The target is a BspA family leucine-rich repeat surface protein from Amylolactobacillus, possibly a single domain of it: MKINPQEPFGTGDLLETPVTEDVLAKGIFGTAKWYIDTNGTMHIGPGNFGRLKQSTLSPWDVYKDKIKKIIFPVTEKIIANTDSGYLFANLTNLEKIENINNWDTSNVTNMRYMFADASGITNLALSNFDTAKVIDMTNIFGGMTSLQTDNIW

The starting binder is a nanobody: QVQLQESGGGSVQAGGSLKLSCAASGRTFSPNQMGWFRQAPGQDREFVATIFWNGITLYADSVKGRFTISRDNAKNTGYLQMNSLKPEDTAVYYCAAIYDRGKSALDADYYWGQGTQVTVSS

A model of the two together, with the target as the first chain:
């Protein structure tokens, strides 16, 4: 089977990265491109995230131990899927998320386990999260044992 | 075996206030998350509010600014202060609690109370 890590199939699929010096992994989730650089920073491009369907494992789960930082897009928005559960679960080495206010959550109904076991995060600023339509927030922060409560919303 | 017992429901005129309590028993430690849901006759159960172990709260839009969720970990009890009540707040209110089993938050157990009736007259 041919694997094209620059144009992967939909949600949950793992793809081989191209041979480059600058990335550990890259792919497309929904319409949003993403990549993980050699410093452990995951960069998320603009567009629309896909959904995990029957999977509880993100497309980047195989690299979960390598992800130390996530950077959301700076100028254009990334739009959440209505089902955004588990997307950043099990990222136990994740210490920092930047530009998360550019993640449009206005249509999200399900945020279950979104940051579960992200035990290295100390600060998470979610003042721009739109939870108006959310009906499932089961353990969204479960296992975030280092999370400080100041200024989360 | 965890049991949740709601109390504090009753009848009140529009504009009034009620405070619901949810006492958890069966564990010596506090739940990771507590929440309140409600179900009006002929409708699906809907989310009202939730509070996490670290004090973070989330509310349904329909109750923001009027309802306040809180918890007392020493008593294993959650609370829902309901102010400026409206007839559309009439429902059976259910408490829910989530306990992590140990190594991963993904191994959580979910428990429900039996519900308490809140009736708001116009």

The site lies in target loops and includes aromatic residues (Y86, Y113, F141, W153), aliphatic ones (M137, I140, L147) and polar ones (D117, T138, N139, T149). Numbering is sequential along each chain and follows no antibody scheme. All structures and changes in binding are computed, and none has been checked by measurement. Each trial alters the best binder so far, the incumbent. The first incumbent is the starting nanobody, which has no reliable docked position.

Problem. What does I98S do in CDR3?

Solution. It scores below the incumbent. A branched hydrocarbon becomes a small polar group, but neither binder docks reliably, so contacts offer no explanation.

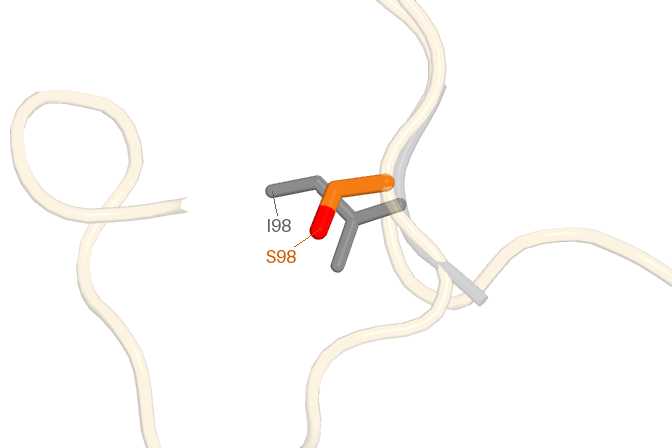
I98S, with the old binder overlaid on the new pose and no target residue near enough to draw; close-ups show old side chains gray, new ones orange and target residues blue. Only one of the repeated predictions is pictured each time, with dashes for its possible hydrogen bonds; the text follows the consensus of the predictions, so the two can differ.

Problem. How does L106F, also in CDR3, fare?

Solution. It is computed to be unfavorable. The placement remains uncertain with the larger, aromatic side chain, so no contact can be blamed.

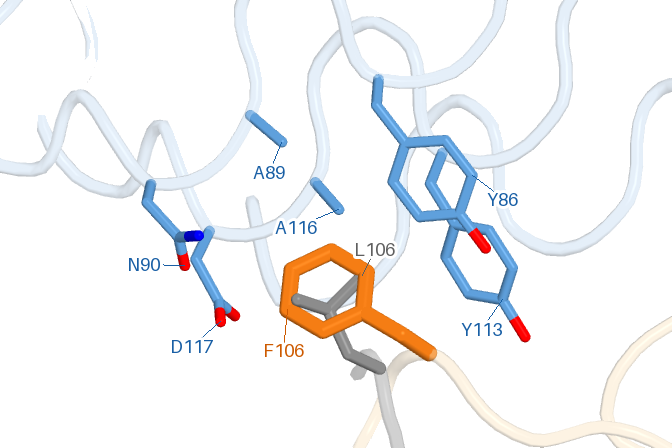
L106F with target Y86, Y113 and D117.

Problem. What follows from Q33M+L58I+L106E, spanning the three CDRs?

Solution. The set scores below the incumbent. It removes an amide, reshapes a hydrophobic side chain and adds a negative charge. Without a dependable pose, these effects cannot be interpreted.

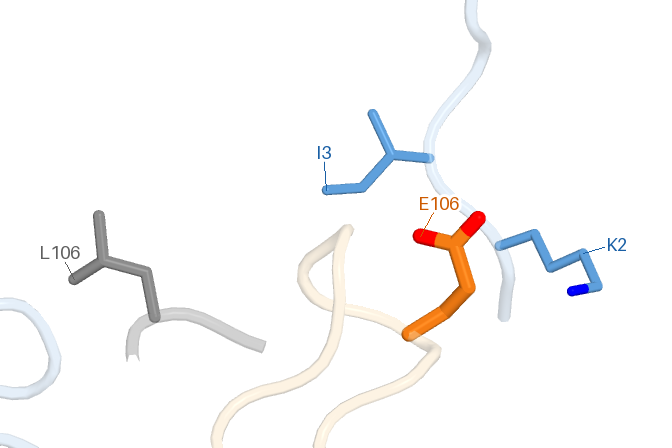
L106E with target K2 and I3, the old binder overlaid on the new pose.

Problem. What happens with N32F+N54Y, in CDR1 and CDR2?

Solution. The pair is computed to be unfavorable. Exchanging both amides for aromatic rings leaves the docking unresolved, and the starting nanobody remains the incumbent.

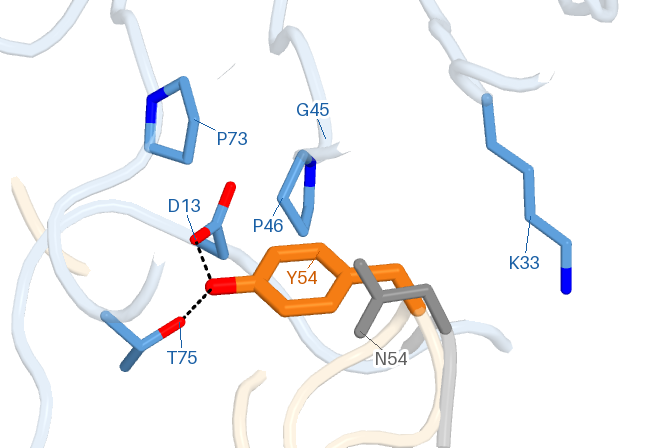
N54Y with target D13, K33 and P46, the old binder overlaid on the new pose.

Problem. What does N54I+L58F do in CDR2?

Solution. It scores above the incumbent and is carried forward. A credible pose emerges, with binder I54 against target L147 and binder F58 among target T131, M137, F141 and W153. Burying nonpolar side chains on this largely hydrophobic patch plausibly anchors the loop, though neither substitution can claim the credit alone.

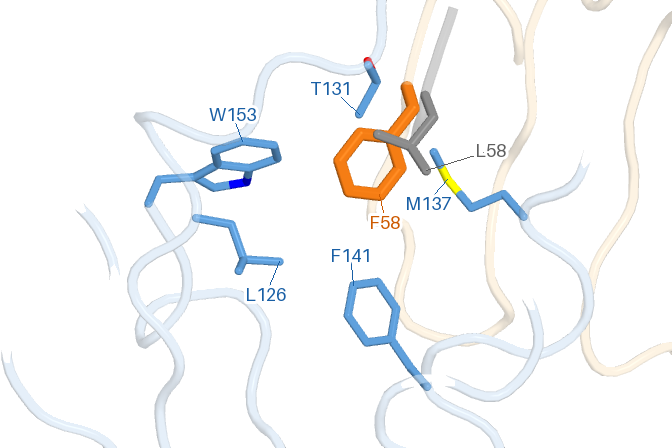
L58F with target T131, M137, F141 and W153.

Problem. How does F52W+S104R, in CDR2 and CDR3, compare?

Solution. It scores about level, and the incumbent stays. Binder W52 keeps the phenylalanine's contacts with target I140 and F141 and adds M137. Binder R104 only grazes target D117, to which serine was hydrogen-bonded, despite their opposite charges. Binder F58 trades target F141 for V134, and binder A105 reaches target A116. The gains and losses may cancel.

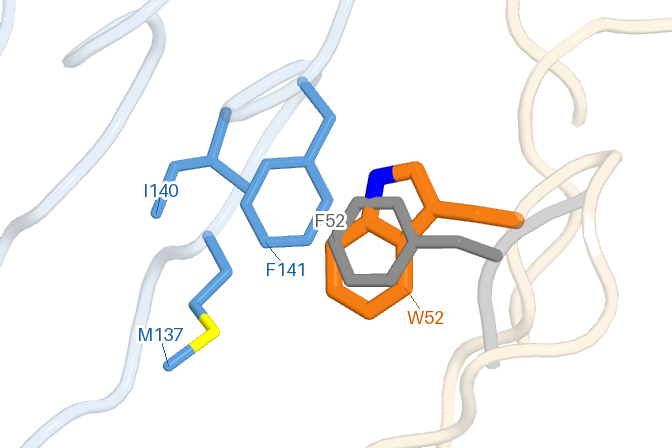
F52W with target M137, I140 and F141.

Problem. What is the effect of I98T in CDR3?

Solution. It scores far below the incumbent. Binder I98 rested against target T138, and with threonine the complex loses its reliable pose. As serine also fared poorly here, this position probably needs nonpolar bulk.

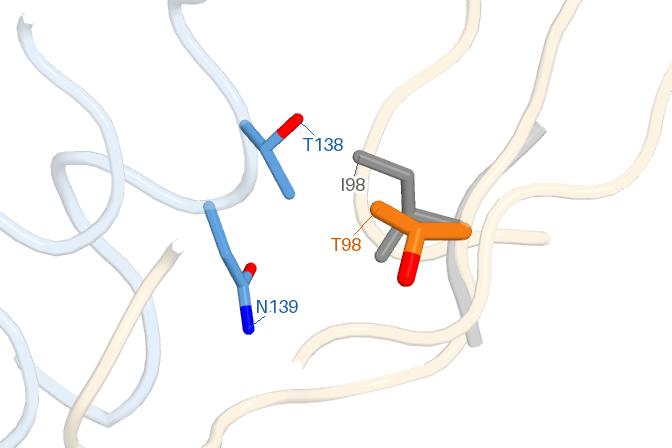
I98T with target T138 and N139, the variant overlaid on the earlier pose.

Problem. What comes of N32G in CDR1?

Solution. It is computed to be favorable and joins the incumbent. Binder N32 only brushed target N139, and glycine makes no lasting contact, while binder A105 gains packing against target A116. Removing a marginal side chain may let the loops settle, but the contacts do not establish this.

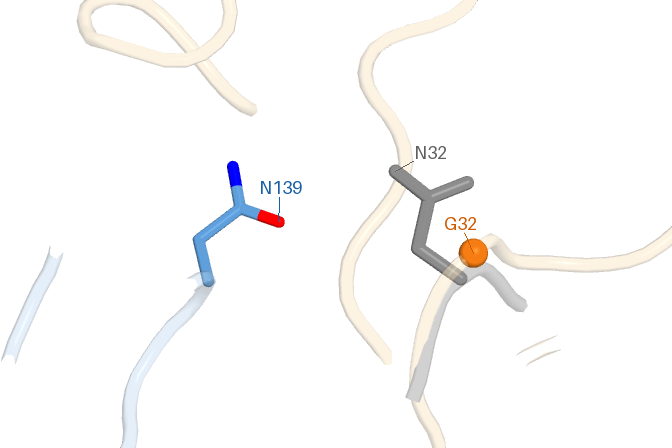
N32G with target N139.

Problem. How does F58L+K103R+Y110K, across CDR2 and CDR3, perform?

Solution. It is computed to be strongly unfavorable. Binder L58 keeps target T131 and M137 but exchanges F141 for V134. Binder position 103 has no steady partner either way. Binder Y110 lay against target Y113 and T138 and hydrogen-bonded to Y113, whereas lysine merely skims T138.

Binder F52 and I54 gain some packing, but the hydrogen bonds from binder Q33 and I54 to target M137 and T149 disappear, as does binder F47's contact with target I135. Losing both aromatic rings is a likely cause, though no substitution is isolated.

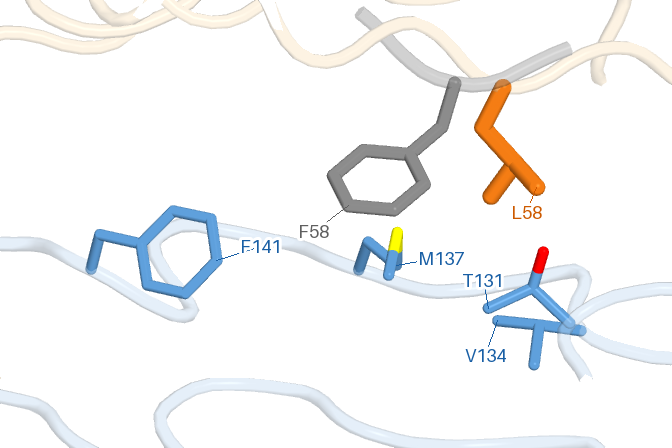
F58L with target T131, V134, M137 and F141.

Problem. What does L106V do in CDR3?

Solution. It scores far below the incumbent. Binder L106 touched target Y86 and Y113, while the shorter valine reaches only Y113. Binder A105 and Y110 lose their packing against target A116 and Y113, respectively, and binder I54 loses its backbone hydrogen bond to target T149. In this loop context, leucine's reach seems to steady the wider interface.

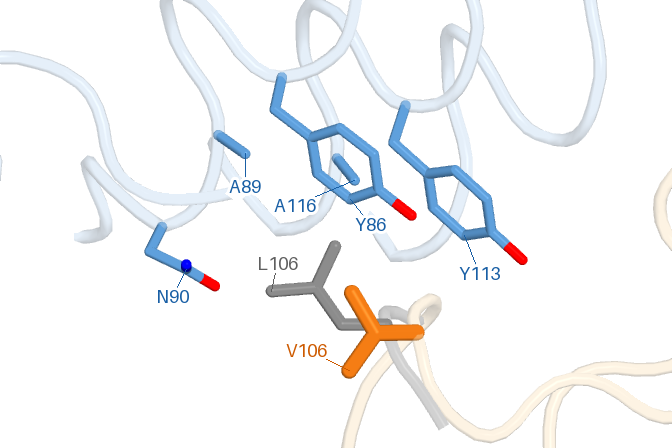
L106V with target Y86, Y113 and A116.

Problem. What is the result of L106V+A108P+Y110F, all in CDR3?

Solution. The set scores above the incumbent and replaces it. Binder V106 now meets both target Y86 and Y113. Binder P108 lies against target Y113, whereas alanine only grazed N139. Binder F110 keeps target T138 but gives up the tyrosine's packing and hydrogen bond with Y113. Binder I56 gains target W153, and binder S104 loses its hydrogen bond to target D117.

Since L106V alone was strongly unfavorable, the gain appears to depend on A108P, Y110F or both. Proline restricts the backbone and may hold the loop where valine can reach both tyrosines.

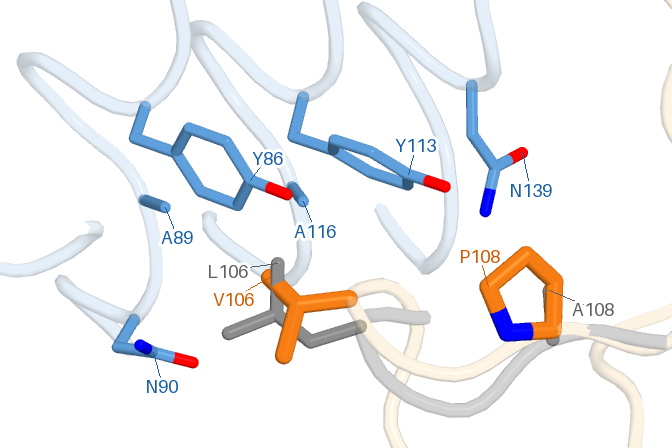
L106V and A108P with target Y86, Y113 and N139.

Problem. How does F52P fare in CDR2?

Solution. It is computed to be strongly unfavorable. Binder F52 lay against target I140 and F141, but proline finds no stable partner and the pose moves. Binder W53 and I56 both lose target F141, and I56 also loses W153. Given that tryptophan was tolerated alongside S104R, a large ring probably supports this loop, and proline may also distort its backbone.

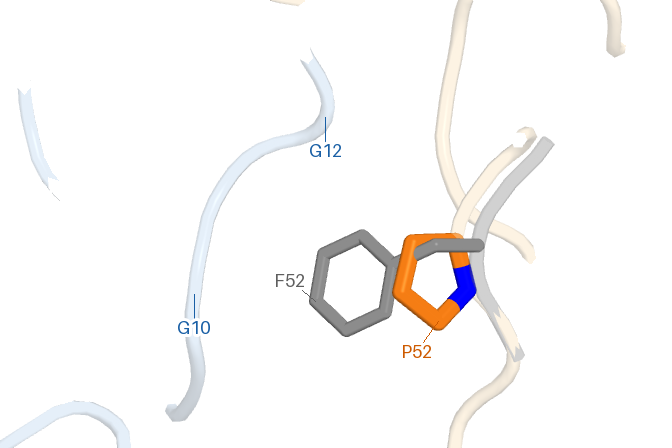
F52P with target G10 and G12, the old binder overlaid on the new pose.

Problem. What follows from I54H in CDR2?

Solution. It scores below the incumbent. Binder I54 contacted target L147 and made a backbone hydrogen bond to T149. Histidine loses both and leans on target T149 and I152 instead. Its flat, polar ring likely suits L147 less well than a branched hydrocarbon does.

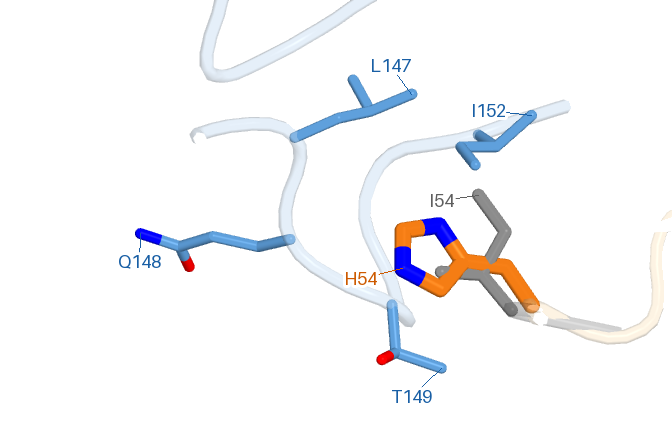
I54H with target L147, T149 and I152.

Problem. What happens with W53S in CDR2?

Solution. The variant scores far below the incumbent. Binder W53 rested on target F141, whereas serine has no persistent contact, and binder I56 loses target W153. A small polar group presumably cannot replace the broad nonpolar face of tryptophan.

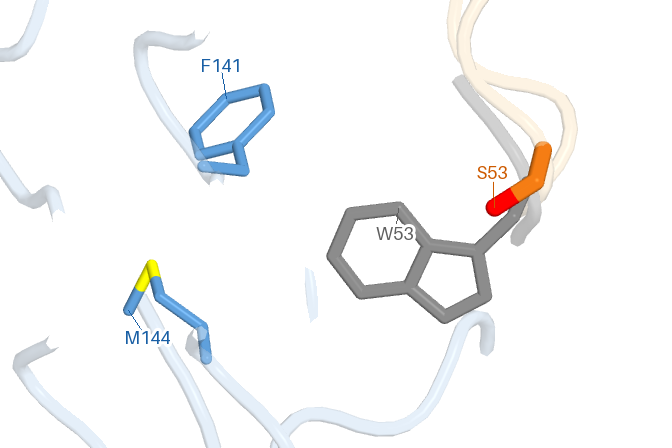
W53S with target F141 and M144.

Problem. What does I54P do in CDR2?

Solution. It is computed to be strongly unfavorable. Proline touches target T149 but, like histidine, loses L147 and the backbone hydrogen bond. Binder F52 gains target N139, while binder W53 loses F141. Nonpolar character alone seems insufficient here, and isoleucine's reach and backbone geometry probably matter too.

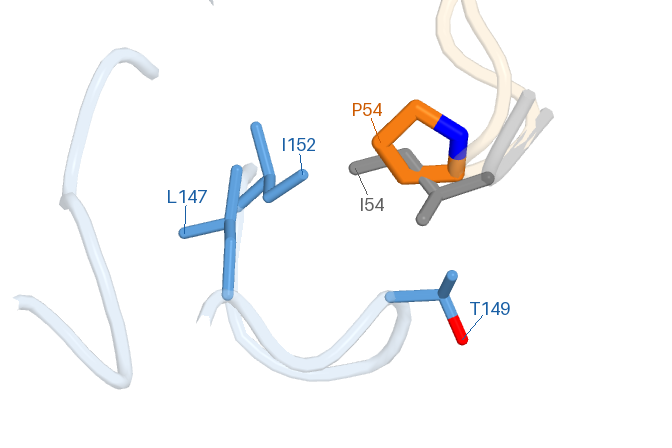
I54P with target L147, T149 and I152.

The best design carries N32G+N54I+L58F+L106V+A108P+Y110F. It scores far above the start, and its predicted interface is moderately confident: QVQLQESGGGSVQAGGSLKLSCAASGRTFSPGQMGWFRQAPGQDREFVATIFWIGITFYADSVKGRFTISRDNAKNTGYLQMNSLKPEDTAVYYCAAIYDRGKSAVDPDFYWGQGTQVTVSS

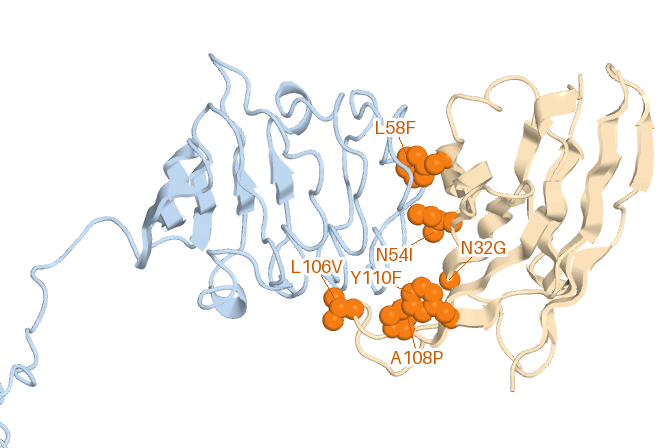
The final complex, with the target pale blue, the binder pale orange and side chains that differ from the start as orange spheres.

For this target, the predictions favor a large hydrophobic face on CDR2. Binder F52, W53, I56 and F58 gather around target F141, with F58 also covering T131, M137 and W153. Aromatic rings suit positions 52, 53 and 58, while isoleucine at 54 meets target L147 and hydrogen-bonds through its backbone to T149.

In CDR3, the predictions favor nonpolar I98 and F110 against target T138, and V106 with P108 at the target's tyrosines. Polar anchors complete the interface: binder Q33 hydrogen-bonds to the backbone of target M137 and N139, binder D100 to target N139, and the backbone of binder A105 to target D117 and N139. Glycine is favored over asparagine at binder position 32.

The predictions argue against small polar residues at binder positions 53 and 98, proline at 52 or 54, histidine at 54, and valine at 106 without the accompanying changes to its loop.